# Designing a minibinder against a Brevibacillus transporter

The target is a transporter from Brevibacillus.

Target sequence: MAYNFPPGPPGGGNFPGPPPGPPPSTIPFRGFQQQRFSSFRPCLFRNTFVWLRNGNQFWFYPVFVVPGGASGYRWTGNRWRFYALEIRRVEHFACF

Starting binder: EESEEEIEEQFKAIKLILKLLKTMSTKEQKKEIAEEPHSFKFFLGKIEKKLKKRLKKEEPELFAVFKKIKKLEEKHMKKAAKKAKQ

Here is the predicted structure of the unmutated complex.
């Protein structure tokens, strides 16, 4: 099965909305992913679990990445909401 | 459709990204646009459709960044289209 290759944006004429369904129900083990990136670019259009330096954690779906941050959608527990995030606030993240 | 809360969250997100873009040189901005032009078009479209008037009124410096990035993205798309034709 081909997996782990990030999908491109859906449809050429439409920009991506949030994922059609909820994120994975399993919270990843933080020690499982040891790498830190200087950007969210490797996770573009992938479900990404984020651990903030302040202790908050959530699923994030980046659709736009720049140096220093990204925008996309954050899972609130029942829906995706548009959100942006600075790398400097992030302790760790992992995408799937 | 969208609640006031959702619009406020979108506006906060857009301001954060424009602030990051503002810290970059024009050369860096062009490089980022060339790497993911689709994503830039999406981001700019979000502003254009719903939040442009508010951004111009409340954040004129960030509005200038938006306008600059929009021009750079349009130039990139024209150049890419011309090169694809030869």
């Amino acid at each position: 099965m081909a997996y782990n290759f990030p999908p491109g944006p859906p449809g050429g004429g439409n920009f991506p909305g949030p994922p059609p369904g909820p994120p994975p129900s399993t919270i990843p083990f933080r020690g499982f992913q040891q790498q830190r990136f200087s950007s969210f670019r490797p996770c573009l259009f992938r479900n990404t679990f984020v651990w903030l330096r302040n202790g908050n954690q959530f699923w994030f779906y980046p659709v736009f990445v720049v140096p220093g941050g990204a925008s996309g959608y954050r899972w609130t527990g029942n829906r995706w909401r548009f959100y942006a995030l600075e790398i400097r606030r992030v302790e760790h993240f992992a995408c799937f | 459709e969208e609640s006031e809360e959702e619009i406020e969250e979108q506006f906060k997100a857009i301001k954060l990204i424009l602030k990051l873009l503002k810290t970059m040189s024009t050369k860096e901005q062009k490089k980022e646009i060339a790497e993911e032009p689709h994503s830039f078009k999406f981001f700019l479209g979000k502003i254009e459709k719903k939040l442009k008037k508010r951004l111009k009124k409340e954040e004129p410096e960030l509005f200038a960044v938006f306008k600059k990035i929009k021009k750079l993205e349009e130039k990139h798309m024209k150049k890419a289209a011309k090169k694809a034709k030869q």

Every structure and every effect on binding described here is a computational prediction, not a measurement.

## The helices facing target F64 and F82

Is the double replacement L21W and F43V a gain, a loss or neutral for binding? A large predicted loss against the starting design, our first template. Binder L21, in helix 1, rests on target V66, and binder F43, in helix 3, meets target F64. The variant cannot be placed on the target with confidence. Tryptophan may crowd one site or valine may leave a gap at the other, but their effects cannot be separated.

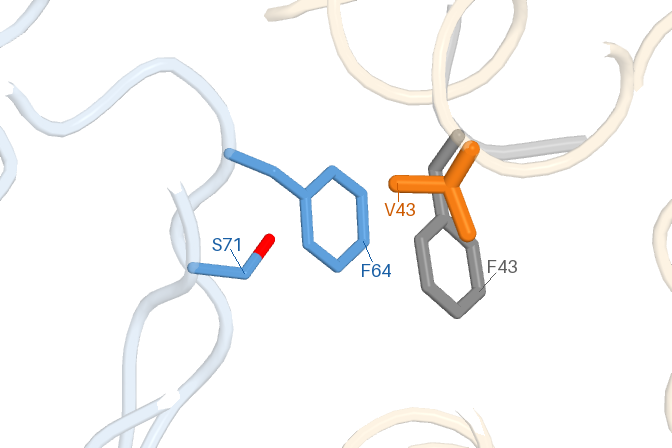
F43V beside target F64 and S71, with the old side chain gray, the new one orange and target residues blue. Only one of the repeated predictions is pictured each time, with dashes for its possible hydrogen bonds; some don't hold up in repeat predictions, and the text doesn't count them.

Do E6Y and E9Y together push affinity up or down? Far down, in the prediction. In helix 1, binder E6 forms a salt bridge with target R79, while binder E9 only grazes target F82 and Y83. With both tyrosines, no reliable binding arrangement emerges. Removing negative charge near the target's arginines is a plausible cause, as is the added bulk.

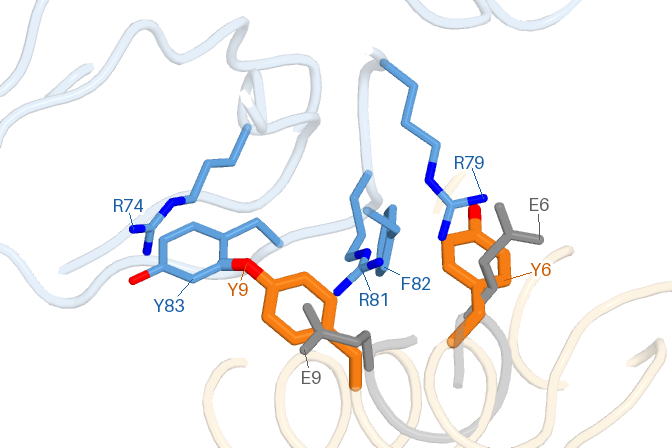
E6Y and E9Y near target R79, R81, F82 and Y83.

Is the binder improved by I17K? It appears not; predicted binding worsens sharply. Binder I17, in helix 1, sits in a largely nonpolar patch formed by target F64, A70, S71 and A84. The lysine variant has no convincing docked position, probably because burying a charge there costs it its surrounding water and offers no partner in return.

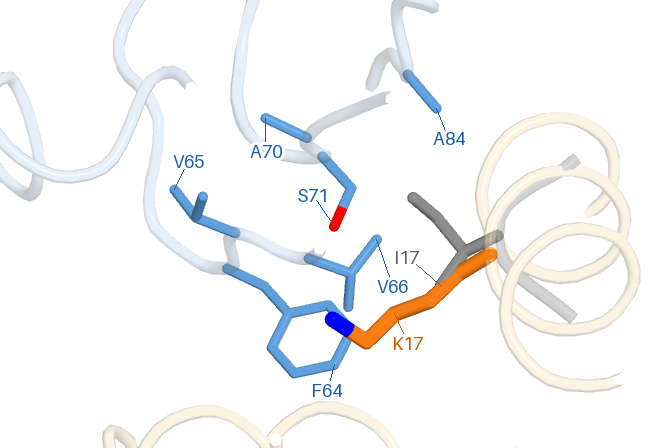
I17K, laid onto the template's pose, among target F64, V66, A70, S71 and A84.

Would a variant with Q10N and E36Q bind better or worse than the template? Better; modelled binding improves. At binder position 10, in helix 1, the shorter asparagine still touches target F82. Binder E36, in a loop, had a salt bridge with target R41; glutamine instead lies against target F64 and hydrogen-bonds to the backbone of target V65. Binder E6 also gains a salt bridge with target R81. The backbone bond may anchor the loop, though neither replacement is tested alone. Both enter the template.

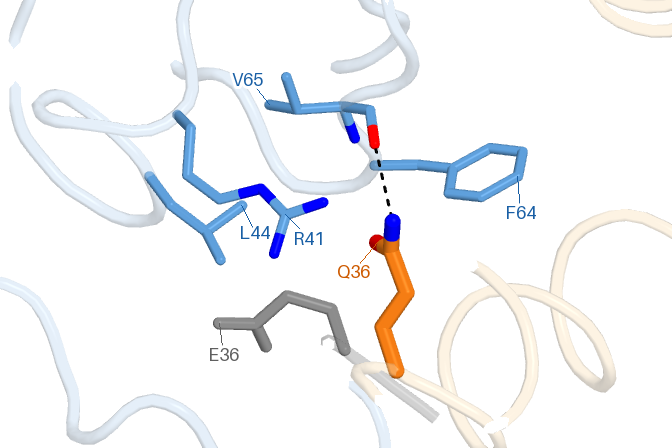
E36Q with target R41, L44, F64 and V65.

Does E9D count as a gain, a loss or neutral? A predicted gain. In the updated template, binder E9 forms a salt bridge with target R81, and aspartate keeps it. The shorter side chain may give up less freedom on pairing, but the contacts themselves do not explain the improvement. E9D is carried forward.

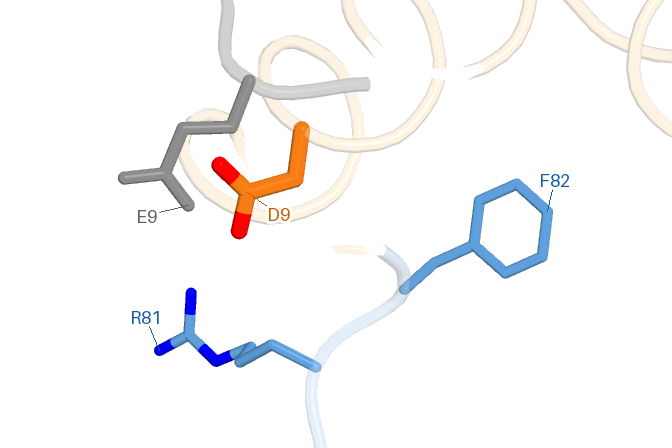
E9D beside target R81 and F82.

## In and around the nonpolar patch

Which way does S39G move affinity? Neither way, the prediction suggests. Binder S39, in helix 3, lies against target F64, whereas glycine only brushes target F15 and F64. Elsewhere, binder F42 picks up target V63 and binder L20 loses target G69. These changes may offset each other, and the template keeps its serine.

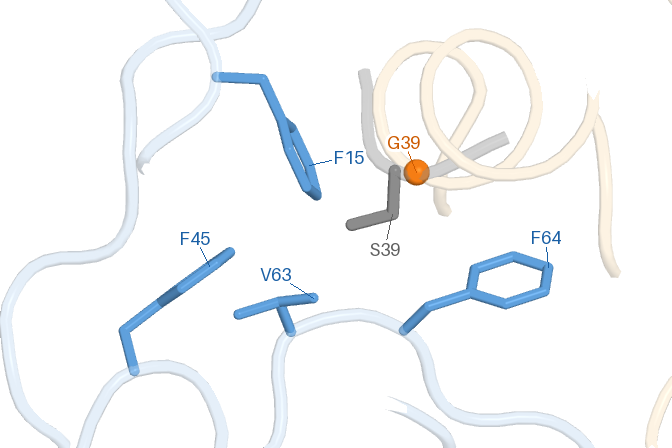
S39G with target F15, F45, V63 and F64.

Does A13L improve the binder? Apparently not; computed binding is far worse. Binder A13, in helix 1, sits against the target strand at F82, Y83 and A84. Leucine touches the same residues, so no lost partner accounts for the drop. Most likely, the helix lies so close to the strand that only a small side chain fits comfortably.

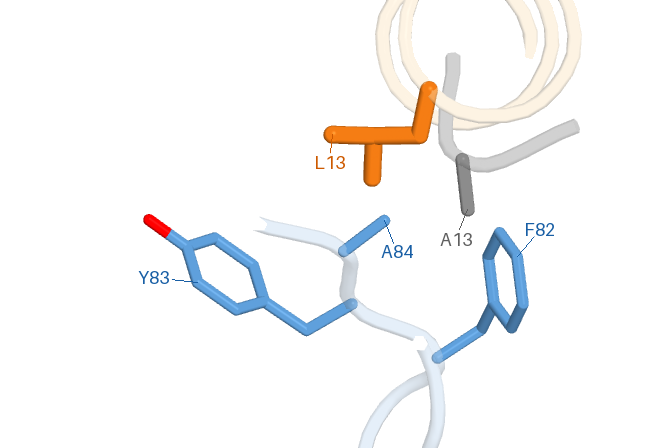
A13L against target F82, Y83 and A84.

If we ordered the F40Y variant, should we expect better or worse binding? Worse; predicted binding drops. Binder position 40, in helix 3, contacts target F64 with either ring. Binder I17 gains target V66, while binder L20 loses target G69. Tyrosine adds only a hydroxyl, whose polarity or extra length may be awkward beside this nonpolar surface.

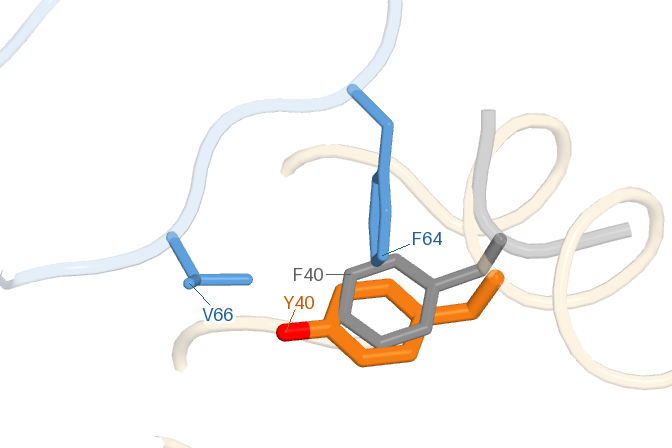
F40Y near target F64 and V66.

Gain, loss or neutral: where does K41R fall? Neutral, as modelled. Binder position 41 is in helix 3, but neither lysine nor arginine holds a lasting contact with the target, and the charge is unchanged. Binder F42 gains a contact with target V63 to no evident benefit, so the template stays as it is.

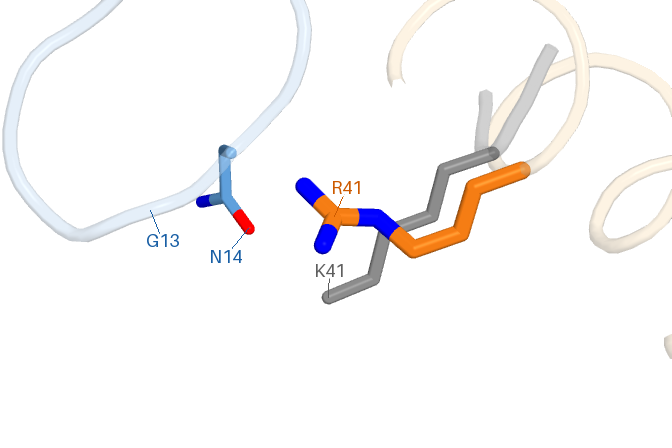
K41R with target G13 and N14.

Does I17L send affinity up or down? Down, by the prediction. Binder I17 reaches target F64, A70, S71 and A84; leucine keeps F64 and S71 but lets go of the alanines. Binder E6 also stops resting on target R81. Leucine is as large as isoleucine and similarly nonpolar, so this site seems to care about shape as well as polarity.

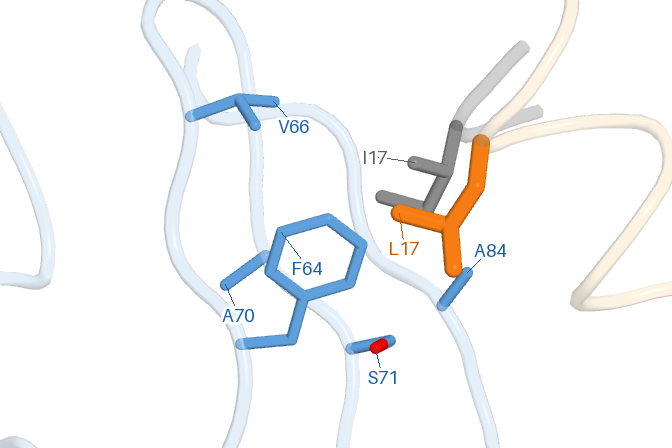
I17L among target F64, V66, A70, S71 and A84.

Is the binder any better with H38E? It appears not; predicted binding hardly changes. In this template, binder H38, in helix 3, has no consistent partner on the target. Glutamate reaches target F15, but an acidic side chain probably gains little from a phenyl ring. The histidine stays.

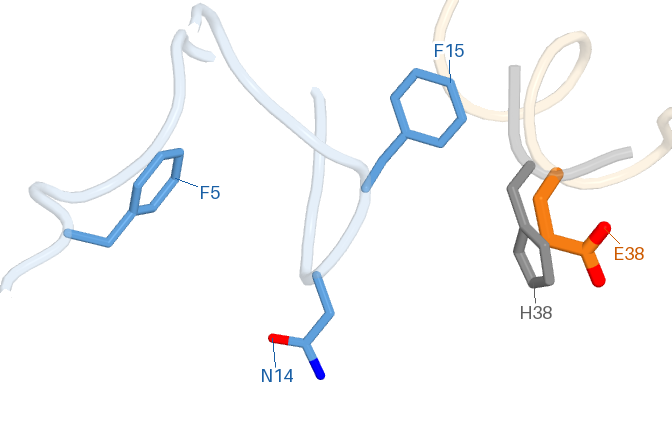
H38E near target F5, N14 and F15.

Would the E32I variant bind better or worse than the template? Better; computed binding improves. Binder E32, in helix 2, forms a salt bridge with target R41 and touches target P67. Isoleucine gives up the bridge and settles against target F64, V66 and P67, while binder M24 gains target V66. Covering more of this nonpolar surface seems to be worth more than the charge pair. E32I joins the template.

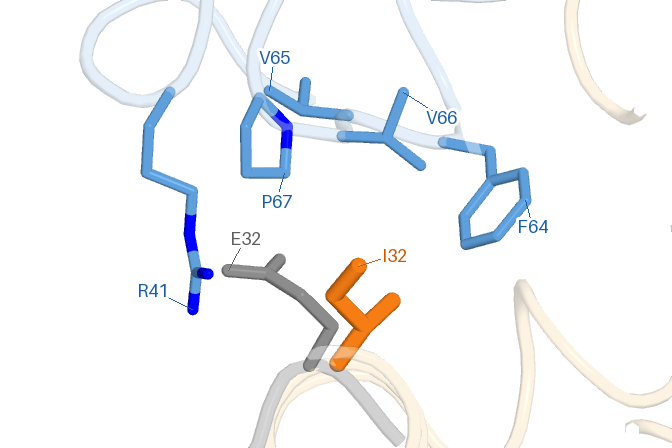
E32I with target R41, F64, V66 and P67.

Should L16I be called a gain, a loss or neutral? Neutral, in the prediction. Binder L16, in helix 1, lies along target A84, L85 and E86. Isoleucine loses target L85 but keeps the others, and binder E5 gains a contact with target R81. This site seems less particular about branching than binder position 17. The template keeps leucine.

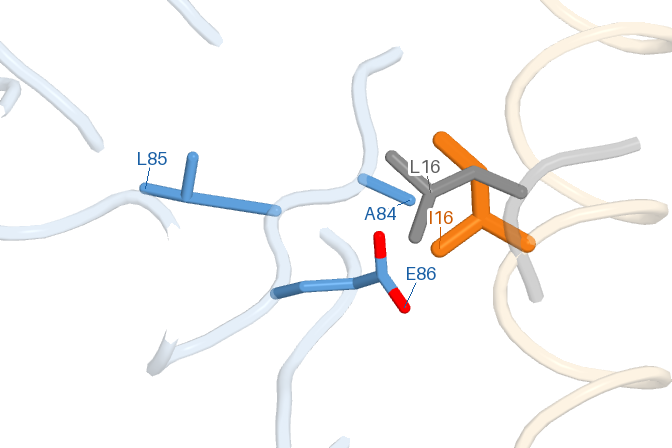
L16I alongside target A84, L85 and E86.

Does F40A raise or lower affinity? Neither, it seems from the modelling. Alanine at binder position 40 still touches target F64, and binder L21 picks up target V66. The ring therefore looks dispensable in this template, which suggests that tyrosine's earlier trouble came from what it added. F40A is not carried forward.

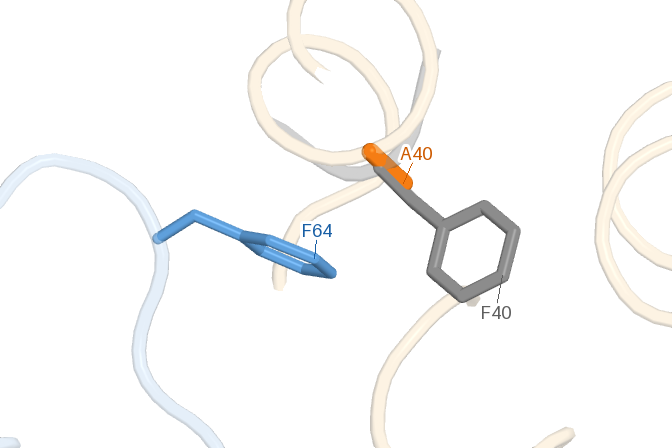
F40A beside target F64.

## The flanks, the target's F82 strand and the binder's outer surface

Is the binder improved by E2L with H38G? It appears not; predicted binding falls steeply. Binder position 2, in the opening loop, has no stable target contact before or after. Binder H38 rests on target F15 in the current template, and glycine loses that contact. New contacts from binder L21, F42 and F43 to target V66, V63 and F82, respectively, do not compensate. Glycine may also loosen helix 3, though E2L could share the blame.

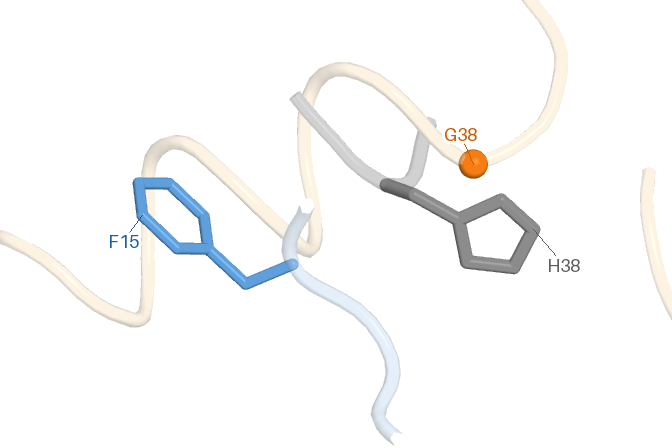
H38G beside target F15.

Should we expect the A80M variant to bind better or worse? Neither; it is predicted to be about the same. Binder position 80 lies in helix 5, away from the interface, where neither alanine nor methionine engages the target. The template is unchanged.

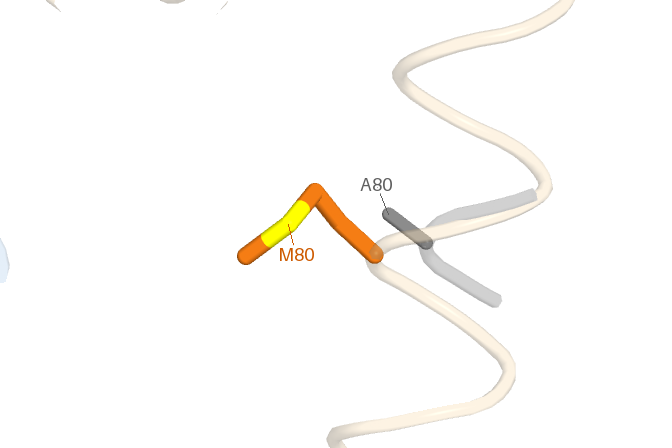
A80M, with no target residue close enough to be drawn.

Do H38G and K46I add up to a gain, a loss or no change? A large computed loss. Both sit in binder helix 3. Glycine again gives up target F15, while isoleucine touches target F82 as lysine did. Packing against target R81 passes from binder E6 to E5. H38G has now appeared in two much weaker predictions, which makes it a suspect, but neither variant isolates it.

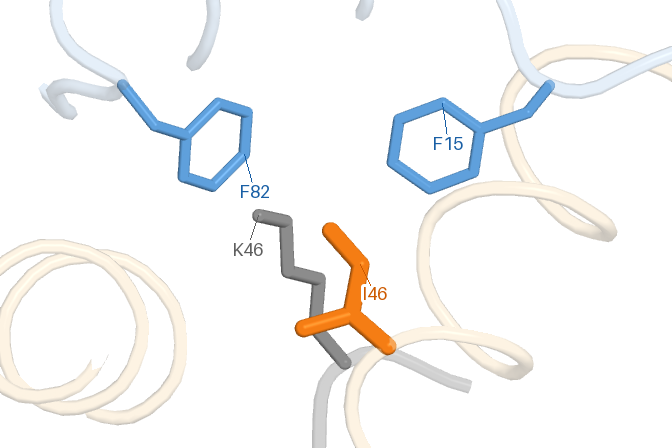
K46I with target F15 and F82.

Which direction do A13V and F40K take affinity? Far down, as modelled. Valine at binder position 13 keeps target F82, Y83 and A84, while lysine at binder position 40 leaves target F64 and only skims target N14. The binder shifts: its L16 loses target L85, its I17 loses target A84, and its P37 meets target F45. Binder E5 takes over from E6 in packing on target R81 and forms a salt bridge with it. Crowding at position 13 would fit the A13L result, but a charge beside the nonpolar patch could also be responsible.

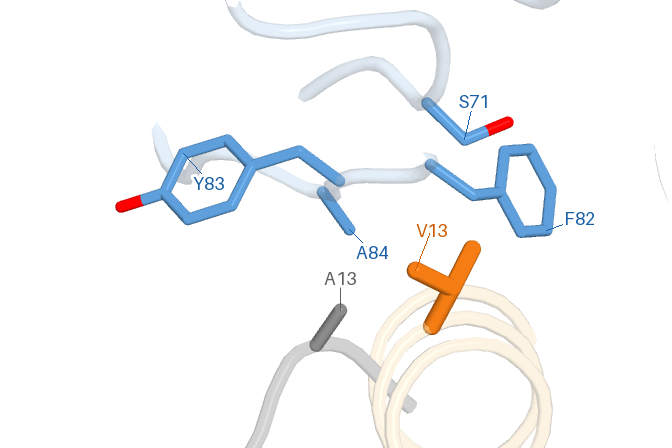
A13V with target S71, F82, Y83 and A84.

Do T23K and Q29L improve the binder? Seemingly not; predicted binding stays level. Binder positions 23, in helix 1, and 29, in helix 2, make no persistent target contact in either form. Elsewhere, binder E5 packs and pairs with target R81 as binder E6 stops packing there. Binder L21 gains target V66, and binder E35 loses its salt bridge with target R41. These shifts may cancel out, and neither replacement is kept.

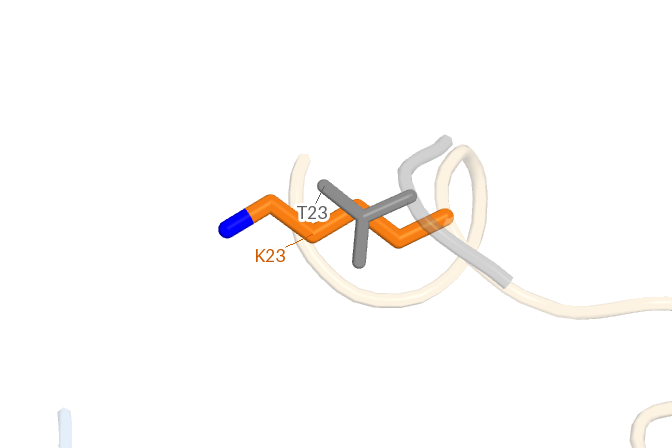
T23K, with no target residue near enough to be drawn.

## The whole interface

The best design carries E9D, Q10N, E32I and E36Q, and is predicted to bind far better than the starting binder.

Final sequence: EESEEEIEDNFKAIKLILKLLKTMSTKEQKKIIAEQPHSFKFFLGKIEKKLKKRLKKEEPELFAVFKKIKKLEEKHMKKAAKKAKQ

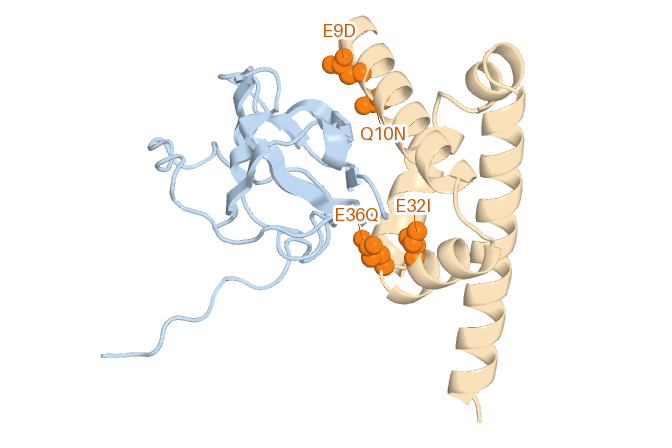
The whole final complex, with the target pale blue, the binder pale orange and the side chains that differ from the start as orange spheres.

The predictions favor a binder that covers the nonpolar surface around target F64, V66 and P67 with well-fitted hydrophobic side chains. Isoleucine is the best of those tried at binder positions 17 and 32, with binder L20, M24 and F43 packing on the same surface. They also favor a small residue, alanine, at binder position 13, against the target strand from F82 to A84.

Around this core, the favored polar residues have specific partners. Acidic side chains at binder positions 6 and 9 pair with target R79 and R81, with aspartate preferred at 9, and binder E35 pairs with target R41. Binder Q36, which arrived together with N10, hydrogen-bonds to the backbone of target V65. Binder positions 16, 39, 41 and 80 each tolerate the replacement tried, and position 40 accepts alanine.

The predictions argue against lysine or leucine at binder position 17, added bulk at 13 and tyrosine at 40. With less certainty about the individual culprit, because they come from paired replacements, they also disfavor glycine at 38, lysine at 40, tyrosines in place of the acids at 6 and 9, and L21W combined with F43V.